Shaping a minibinder for the bacterial protein YhbY

A phenylalanine near the N-terminus of YhbY, a bacterial RNA-binding protein involved in ribosome assembly, offers its aromatic ring to a 67-residue helical minibinder. Nothing here has been tested at the bench: the structures and all effects on binding are a model's predictions.

Target sequence: MAPLAGFQRKYLRGIAHHMRPVVTIGKEGLSPSVLGAVETALDAHELIKVKFADFKEKEQKHEIASRIETGAHCEVVGMIGHVVLFFRQQPDPERRKVQLPGRMD

Starting binder sequence: SERRIKKLLKKVKRMMKNGDSPAAILRVLNQIFQLADKIDASDAAWDEIFAAYEEFVAYRKRKKANQ

Co-folded model of the target and the binder:
Amino acid sequence: MAPLAGFQRKYLRGIAHHMRPVVTIGKEGLSPSVLGAVETALDAHELIKVKFADFKEKEQKHEIASRIETGAHCEVVGMIGHVVLFFRQQPDPERRKVQLPGRMD
Amino acid sequence: SERRIKKLLKKVKRMMKNGDSPAAILRVLNQIFQLADKIDASDAAWDEIFAAYEEFVAYRKRKKANQ
Repeated sequence: MAPLAGFQRKYLRGIAHHMRPVVTIGKEGLSPSVLGAVETALDAHELIKVKFADFKEKEQKHEIASRIETGAHCEVVGMIGHVVLFFRQQPDPERRKVQLPGRMD
Repeated sequence: SERRIKKLLKKVKRMMKNGDSPAAILRVLNQIFQLADKIDASDAAWDEIFAAYEEFVAYRKRKKANQ
């Protein structure tokens, strides 16, 4: 697995700036249903925002975000307030919607 | 230096204007990414770099559509 480079994360945060969250996680936390919604959104969009509603502690959001990385095989790009940005590139280059900069060969 | 980044960005724009292959242009863009990362370039420089990259993505899409 090749983790995202710093400038790649910067690029992704930039194009995501005006995006709206497509999944909201409430106080009940991560469930199979929520993880399924995240999986569906990643498959459709590759780059998504997830809103963490009613979380008071940063550590709780980080823990759930880490579990999403493992469960959906994606990568946390950044966290701003109560919104976390996730990225999972389509394996098939012809289906990719996000054109990630960098060495691609 | 950021001066070299600006020179390379001008080269990318010139190459697109001349109809150069996307592969050749991408190689120059990759040099820009590596240089900008190494010198910890300013946010303004990265804005210019990503703008040029978006122009390249559109250029590559147009070239593929015309094939």

That ring belongs to target Phe7, which shares a helix with Lys10 and Tyr11. The site also takes in the helical Glu94 and a loop running from Gln99 to Met104. From the binder's second helix, Phe33 rests against target Phe7, Pro101 and Gly102. From its third, Trp46, Phe50, Tyr53, Glu54, Val57 and Arg60 line the interface, flanked by salt bridges from binder Asp43 to target Lys10 and from binder Lys64 to target Glu94. Each trial mutates the current lead, meaning the best binder so far, and is judged against it.

Trial 1. What happens on changing Glu54 to Met in the binder's third helix?

Result: Predicted binding is about the same, and the mutation is not kept. Glu54 lies against target Tyr11 and hydrogen bonds to it, whereas methionine only grazes it. That hydrogen bond therefore seems dispensable, at least with methionine in its place.

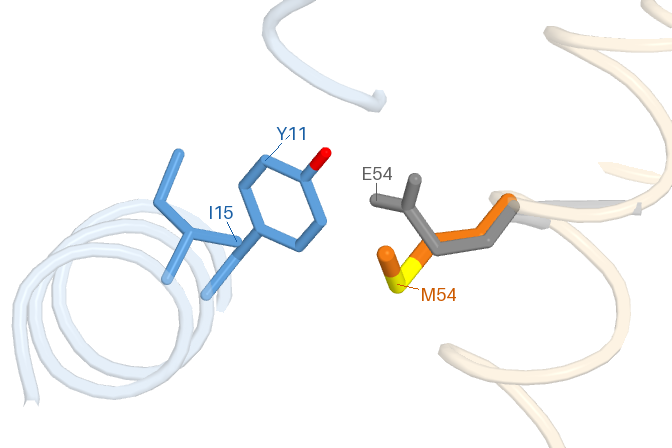
Glu54 to Met, with the old side chain in gray, the new one in orange, and target Tyr11 and Ile15 in blue. In every panel, a dashed line is a polar contact in that particular model; the text counts only contacts that most of the models share.

Trial 2. How does the binder respond to Phe33 to Asn in its second helix?

Result: It is far less likely to bind, by the model, so Phe33 stays. The phenyl ring spans target Phe7, Pro101 and Gly102, and with asparagine the binder cannot be placed reliably. A small polar amide is probably a poor match for this largely nonpolar patch.

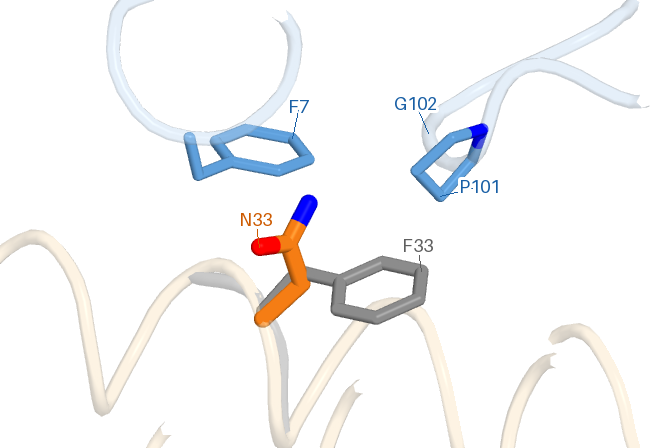
Phe33 to Asn, with the variant laid onto the earlier design's pose beside target Phe7, Pro101 and Gly102.

Trial 3. What comes of pairing Asp37 to Glu in the second helix with Arg60 to Tyr in the third?

Result: The pair outperforms the starting design in silico, and this variant becomes the current lead. Asp37 has no lasting contact, but the longer glutamate reaches target Phe7. Position 60 trades a hydrogen bond with target Gln99 for contact with target Met104, which binder Phe56 now touches too. Aromatic rings generally sit well against methionine, although this trial cannot divide the credit between the mutations.

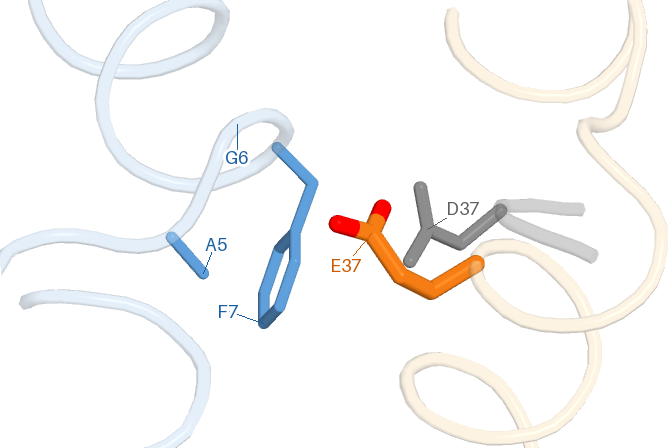
Asp37 to Glu, shown with target Ala5, Gly6 and Phe7.

Trial 4. What is the effect of Ala52 to Leu in the third helix?

Result: The variant is predicted to bind more tightly and takes over as the current lead. Neither residue keeps in touch with the target, so the contacts do not explain the gain. Leucine may improve packing within the binder itself.

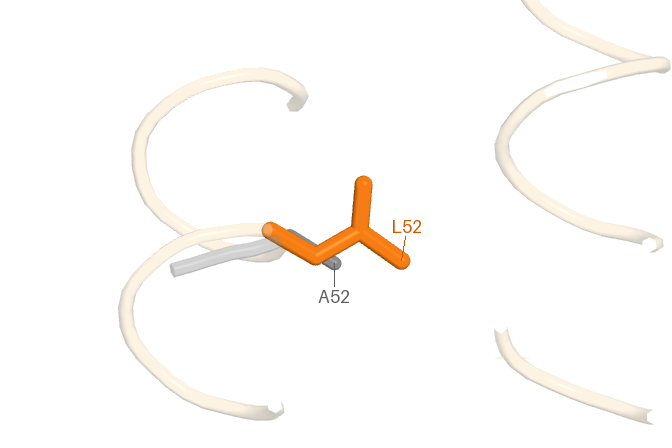
Ala52 to Leu, with no target residue near enough to be drawn.

Trial 5. How does Glu54 to Ser fare?

Result: Binding is predicted to be weaker, and Glu54 remains. Serine gives up the hydrogen bond and most of the contact with target Tyr11. Methionine does the same without penalty, so the difference may lie in serine's short reach or its lower tendency to form a helix.

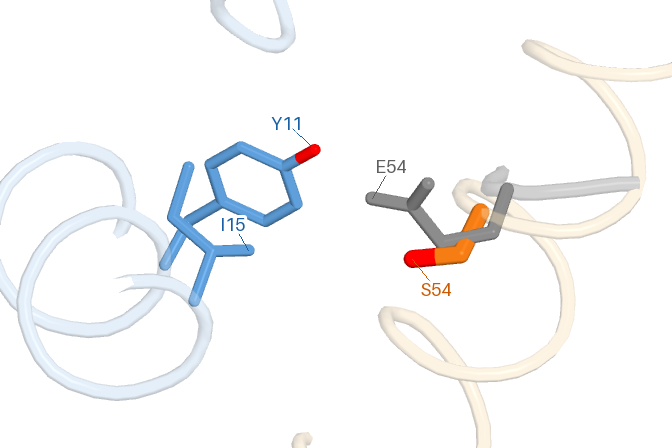
Glu54 to Ser, beside target Tyr11 and Ile15.

Trial 6. What follows from Tyr53 to Met together with Tyr60 to Ile, both in the third helix?

Result: This variant underperforms by a wide margin in silico and is set aside. In the current lead, Tyr53 nestles among target Tyr11, Gln99, Pro101 and Met104 and hydrogen bonds to the backbone of Gln99 and Leu100, while binder Tyr60 covers Met104. With both rings gone, the model finds no convincing arrangement for the complex. Either loss could be responsible.

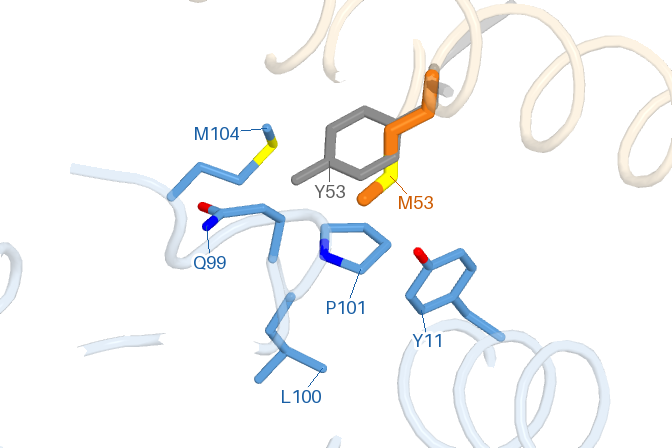
Tyr53 to Met, with target Tyr11, Gln99, Leu100, Pro101 and Met104.

Trial 7. What does Glu54 to Pro do?

Result: It is predicted to destabilize the complex greatly and is not kept. Position 54 loses its hold on target Tyr11, and binder Glu37 loses a hydrogen bond that it makes to the backbone of target Phe7 in the current lead. Proline lacks the amide hydrogen that a helix relies on, so it probably distorts the third helix.

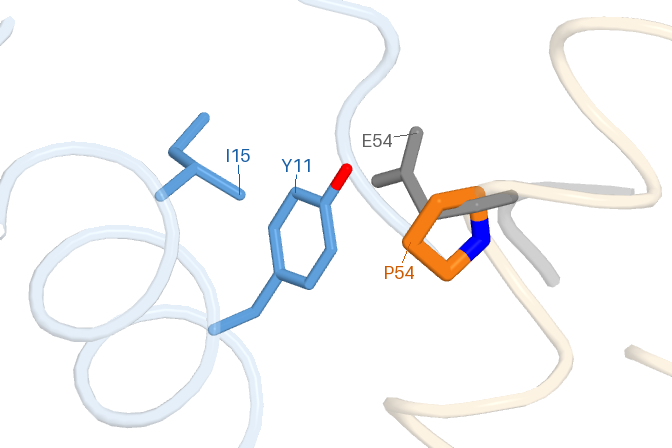
Glu54 to Pro, near target Tyr11 and Ile15.

Trial 8. How does Phe33 to Val compare with the current lead?

Result: The model makes it much less likely to bind, and phenylalanine is retained. The ring's contacts with target Phe7 and Pro101 give way to an uncertain placement of the whole binder. Being nonpolar is apparently not enough here, perhaps because valine is short and its branched shape suits helices poorly.

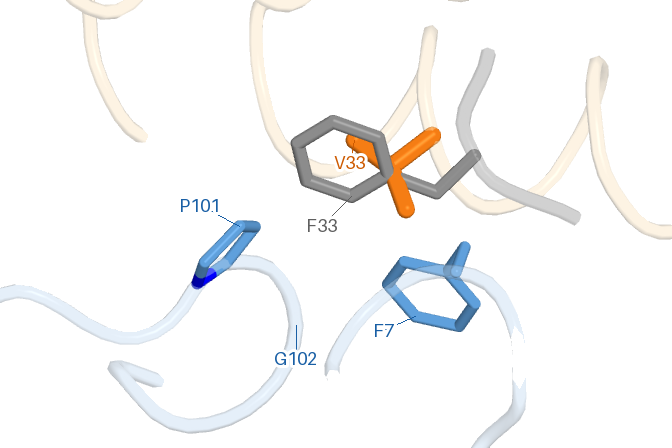
Phe33 to Val, with target Phe7, Pro101 and Gly102.

Trial 9. What if Glu54 to Lys is combined with Phe56 to Tyr, also in the third helix?

Result: The variant performs about level in silico, so the current lead stands. Lysine still leans on target Tyr11, without the hydrogen bond, and tyrosine meets target Met104 as phenylalanine does. Binder Glu37 loses its hydrogen bond to target Phe7. Preserved packing may be why even a charge reversal is tolerated, though opposing effects could also cancel.

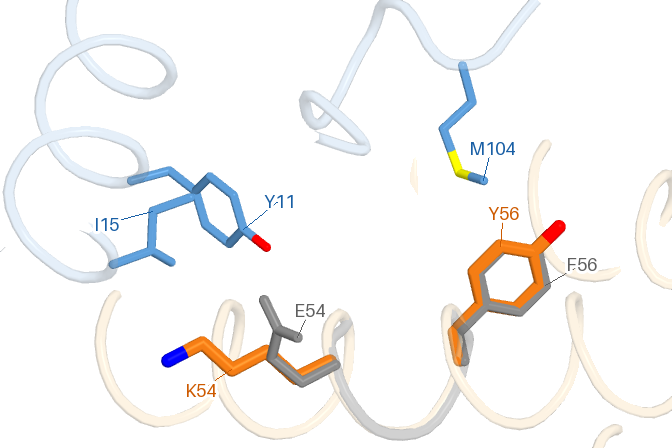
Glu54 to Lys and Phe56 to Tyr, with target Tyr11, Ile15 and Met104.

Trial 10. Where do Glu37 to Met and, in the third helix, Phe50 to Ile take the design?

Result: It is predicted to bind far more weakly, and neither mutation is kept. Met37 touches target Gly6 and Phe7 but lacks glutamate's hydrogen bond to the backbone. Binder Phe50 reaches across target Phe7, Lys10 and Tyr11, whereas isoleucine meets only Tyr11. The salt bridge from binder Asp43 to target Lys10 also goes, as does the hydrogen bond from binder Tyr53 to target Leu100, suggesting that the pair unsettles much of the interface.

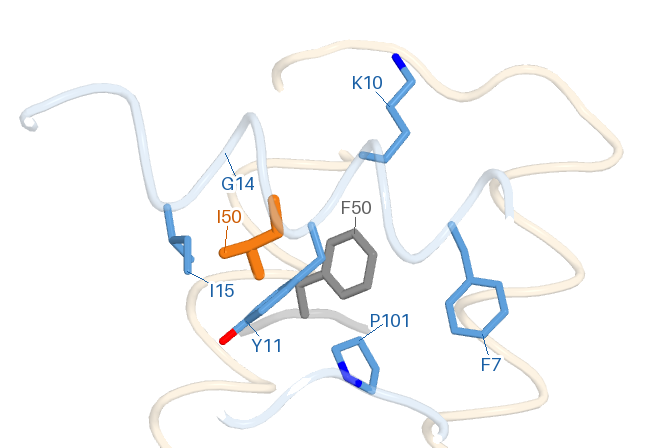
Phe50 to Ile, with target residues including Phe7, Lys10, Tyr11 and Pro101.

Trial 11. What is the outcome of Trp46 to Asp with Tyr53 to Ile, both in the third helix?

Result: Binding becomes far less likely, by the model, and the current lead is unchanged. Trp46 normally lies against target Phe7 and Lys10, and binder Tyr53 links target Tyr11 with the loop. The variant has no dependable bound position, plausibly because neither replacement offers a broad, flat surface. Their separate costs are unknown.

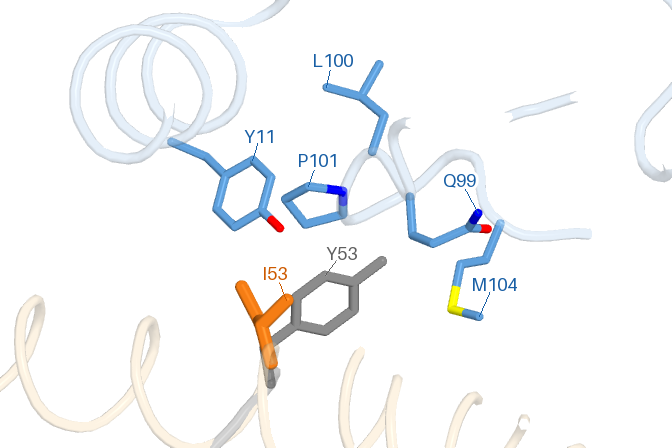
Tyr53 to Ile, with the variant laid onto the earlier design's pose beside target Tyr11, Gln99, Leu100, Pro101 and Met104.

Trial 12. How does the complex respond to Phe33 to Trp?

Result: The mutation is predicted to destabilize it severely, so Phe33 stays. Tryptophan keeps the contacts with target Phe7 and Pro101 and adds Gly102, while binder Leu26 parts from target Met104. These changes hardly account for so large a drop, but the bulkier ring may alter how the second helix sits.

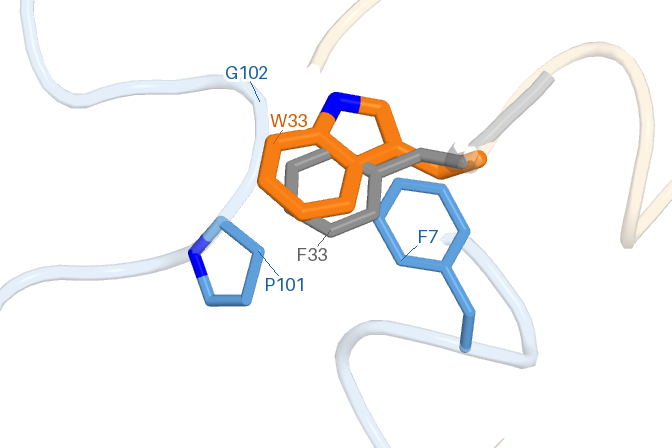
Phe33 to Trp, beside target Phe7, Pro101 and Gly102.

Trial 13. What happens with Tyr60 to Ser?

Result: The variant underperforms in silico and is dropped. Serine no longer reaches target Met104. Binder Glu37 also loses its hydrogen bond to target Phe7, and binder Lys64 its salt bridge to target Glu94. As a lone mutation, this suggests that the tyrosine helps seat the binder against the loop.

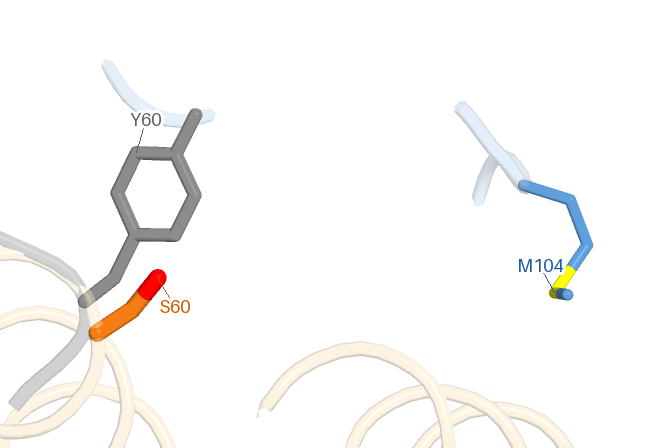
Tyr60 to Ser, shown with target Met104.

Trial 14. How does the complex respond to Tyr53 to Trp?

Result: Tryptophan is predicted to stabilize it, and the variant becomes the current lead. The new ring retains contact with target Tyr11, Gln99, Pro101 and Met104 and extends to Leu100 and Gly102. The hydrogen bond to the Gln99 backbone survives, while that to Leu100 does not. Binder Leu26 shifts from target Met104 to Gly102, and binder Asn30 now touches that glycine and hydrogen bonds to its backbone. Wider coverage of the loop probably outweighs the losses.

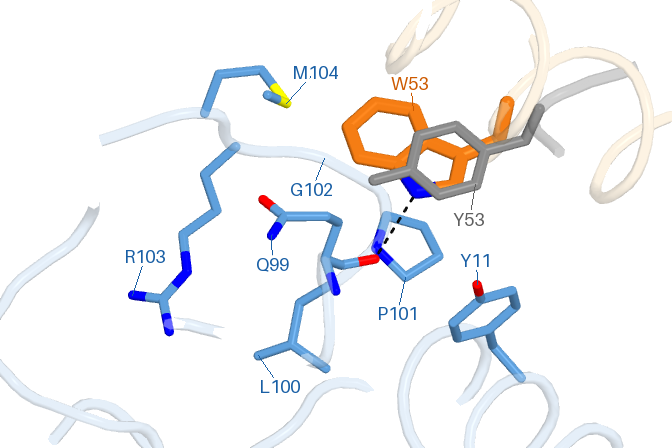
Tyr53 to Trp, with target Tyr11 and the stretch from Gln99 to Met104.

Trial 15. What comes of Leu26 to Phe in the second helix along with Asp40 to Glu in a binder loop?

Result: The design is about as likely to bind as before, by the model, and neither mutation is carried forward. Phe26 reaches beyond target Gly102 to Arg103 and Met104, but binder Asn30 and Trp53 both lose touch with Gly102. Position 40 makes no persistent contact in either form. The gains and losses appear to balance.

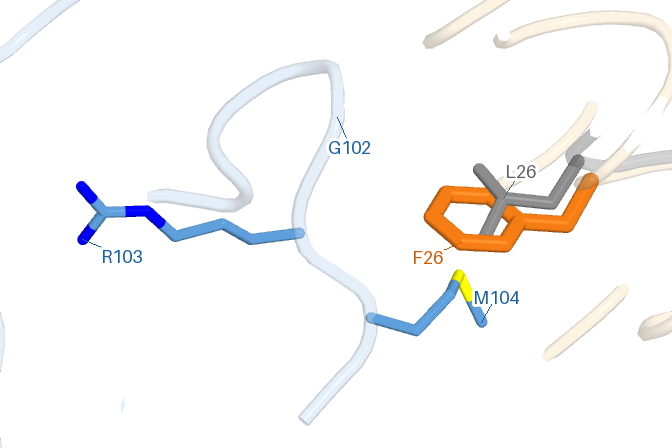
Leu26 to Phe, with target Gly102, Arg103 and Met104.

Trial 16. What is the effect of Glu37 to Ile plus Glu54 to Ala?

Result: Weaker binding is predicted, so both glutamates stay. In the current lead, Glu37 rests on target Gly6 and Phe7 and hydrogen bonds to their backbone, whereas isoleucine only touches Phe7. Ala54 falls short of target Tyr11, and binder Leu26 and Asn30 come away from target Gly102. A carboxylate generally suits the exposed backbone amides at the start of a helix, so its loss at position 37 may matter, but either mutation could contribute.

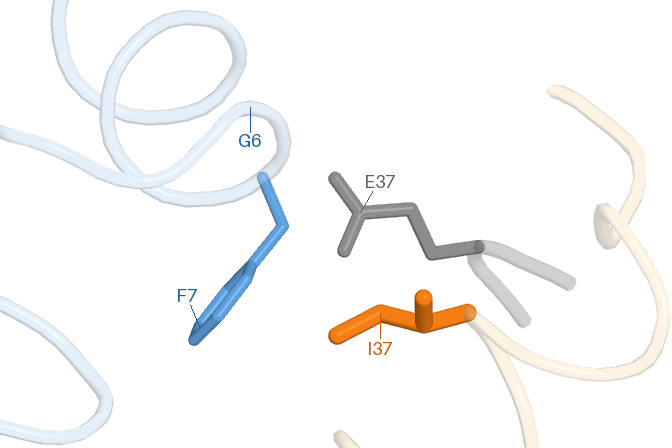
Glu37 to Ile, beside target Gly6 and Phe7.

The best design overall is the variant from trial 14, which carries Asp37 to Glu, Ala52 to Leu, Tyr53 to Trp and Arg60 to Tyr. It far outperforms the starting design in silico, and its interface is predicted with confidence.

Final binder sequence: SERRIKKLLKKVKRMMKNGDSPAAILRVLNQIFQLAEKIDASDAAWDEIFALWEEFVAYYKRKKANQ

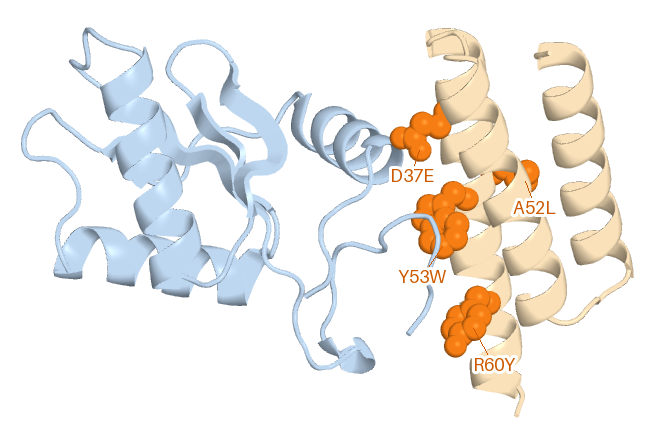
The whole final complex, with the target in pale blue, the binder in pale orange and the side chains that differ from the start as orange spheres.

Against this target, the predictions favor an aromatic binder face with each ring sized to its place. Position 33 does best as phenylalanine against target Phe7 and Pro101, while position 53 benefits from tryptophan between target Tyr11 and the loop. Binder Tyr60 and Phe56 cover target Met104. Binder Trp46 and Phe50 cover the target helix around Lys10, though each is changed only alongside another mutation.

Around this face, the favored binder has Glu37 by the backbone of target Gly6 and Phe7, a long side chain at position 54 beside target Tyr11, and leucine at position 52 away from the interface. It also keeps its salt bridges to target Lys10 and Glu94. The predictions argue against shrinking the interface aromatics, enlarging position 33 to tryptophan, or putting serine or, above all, proline at position 54.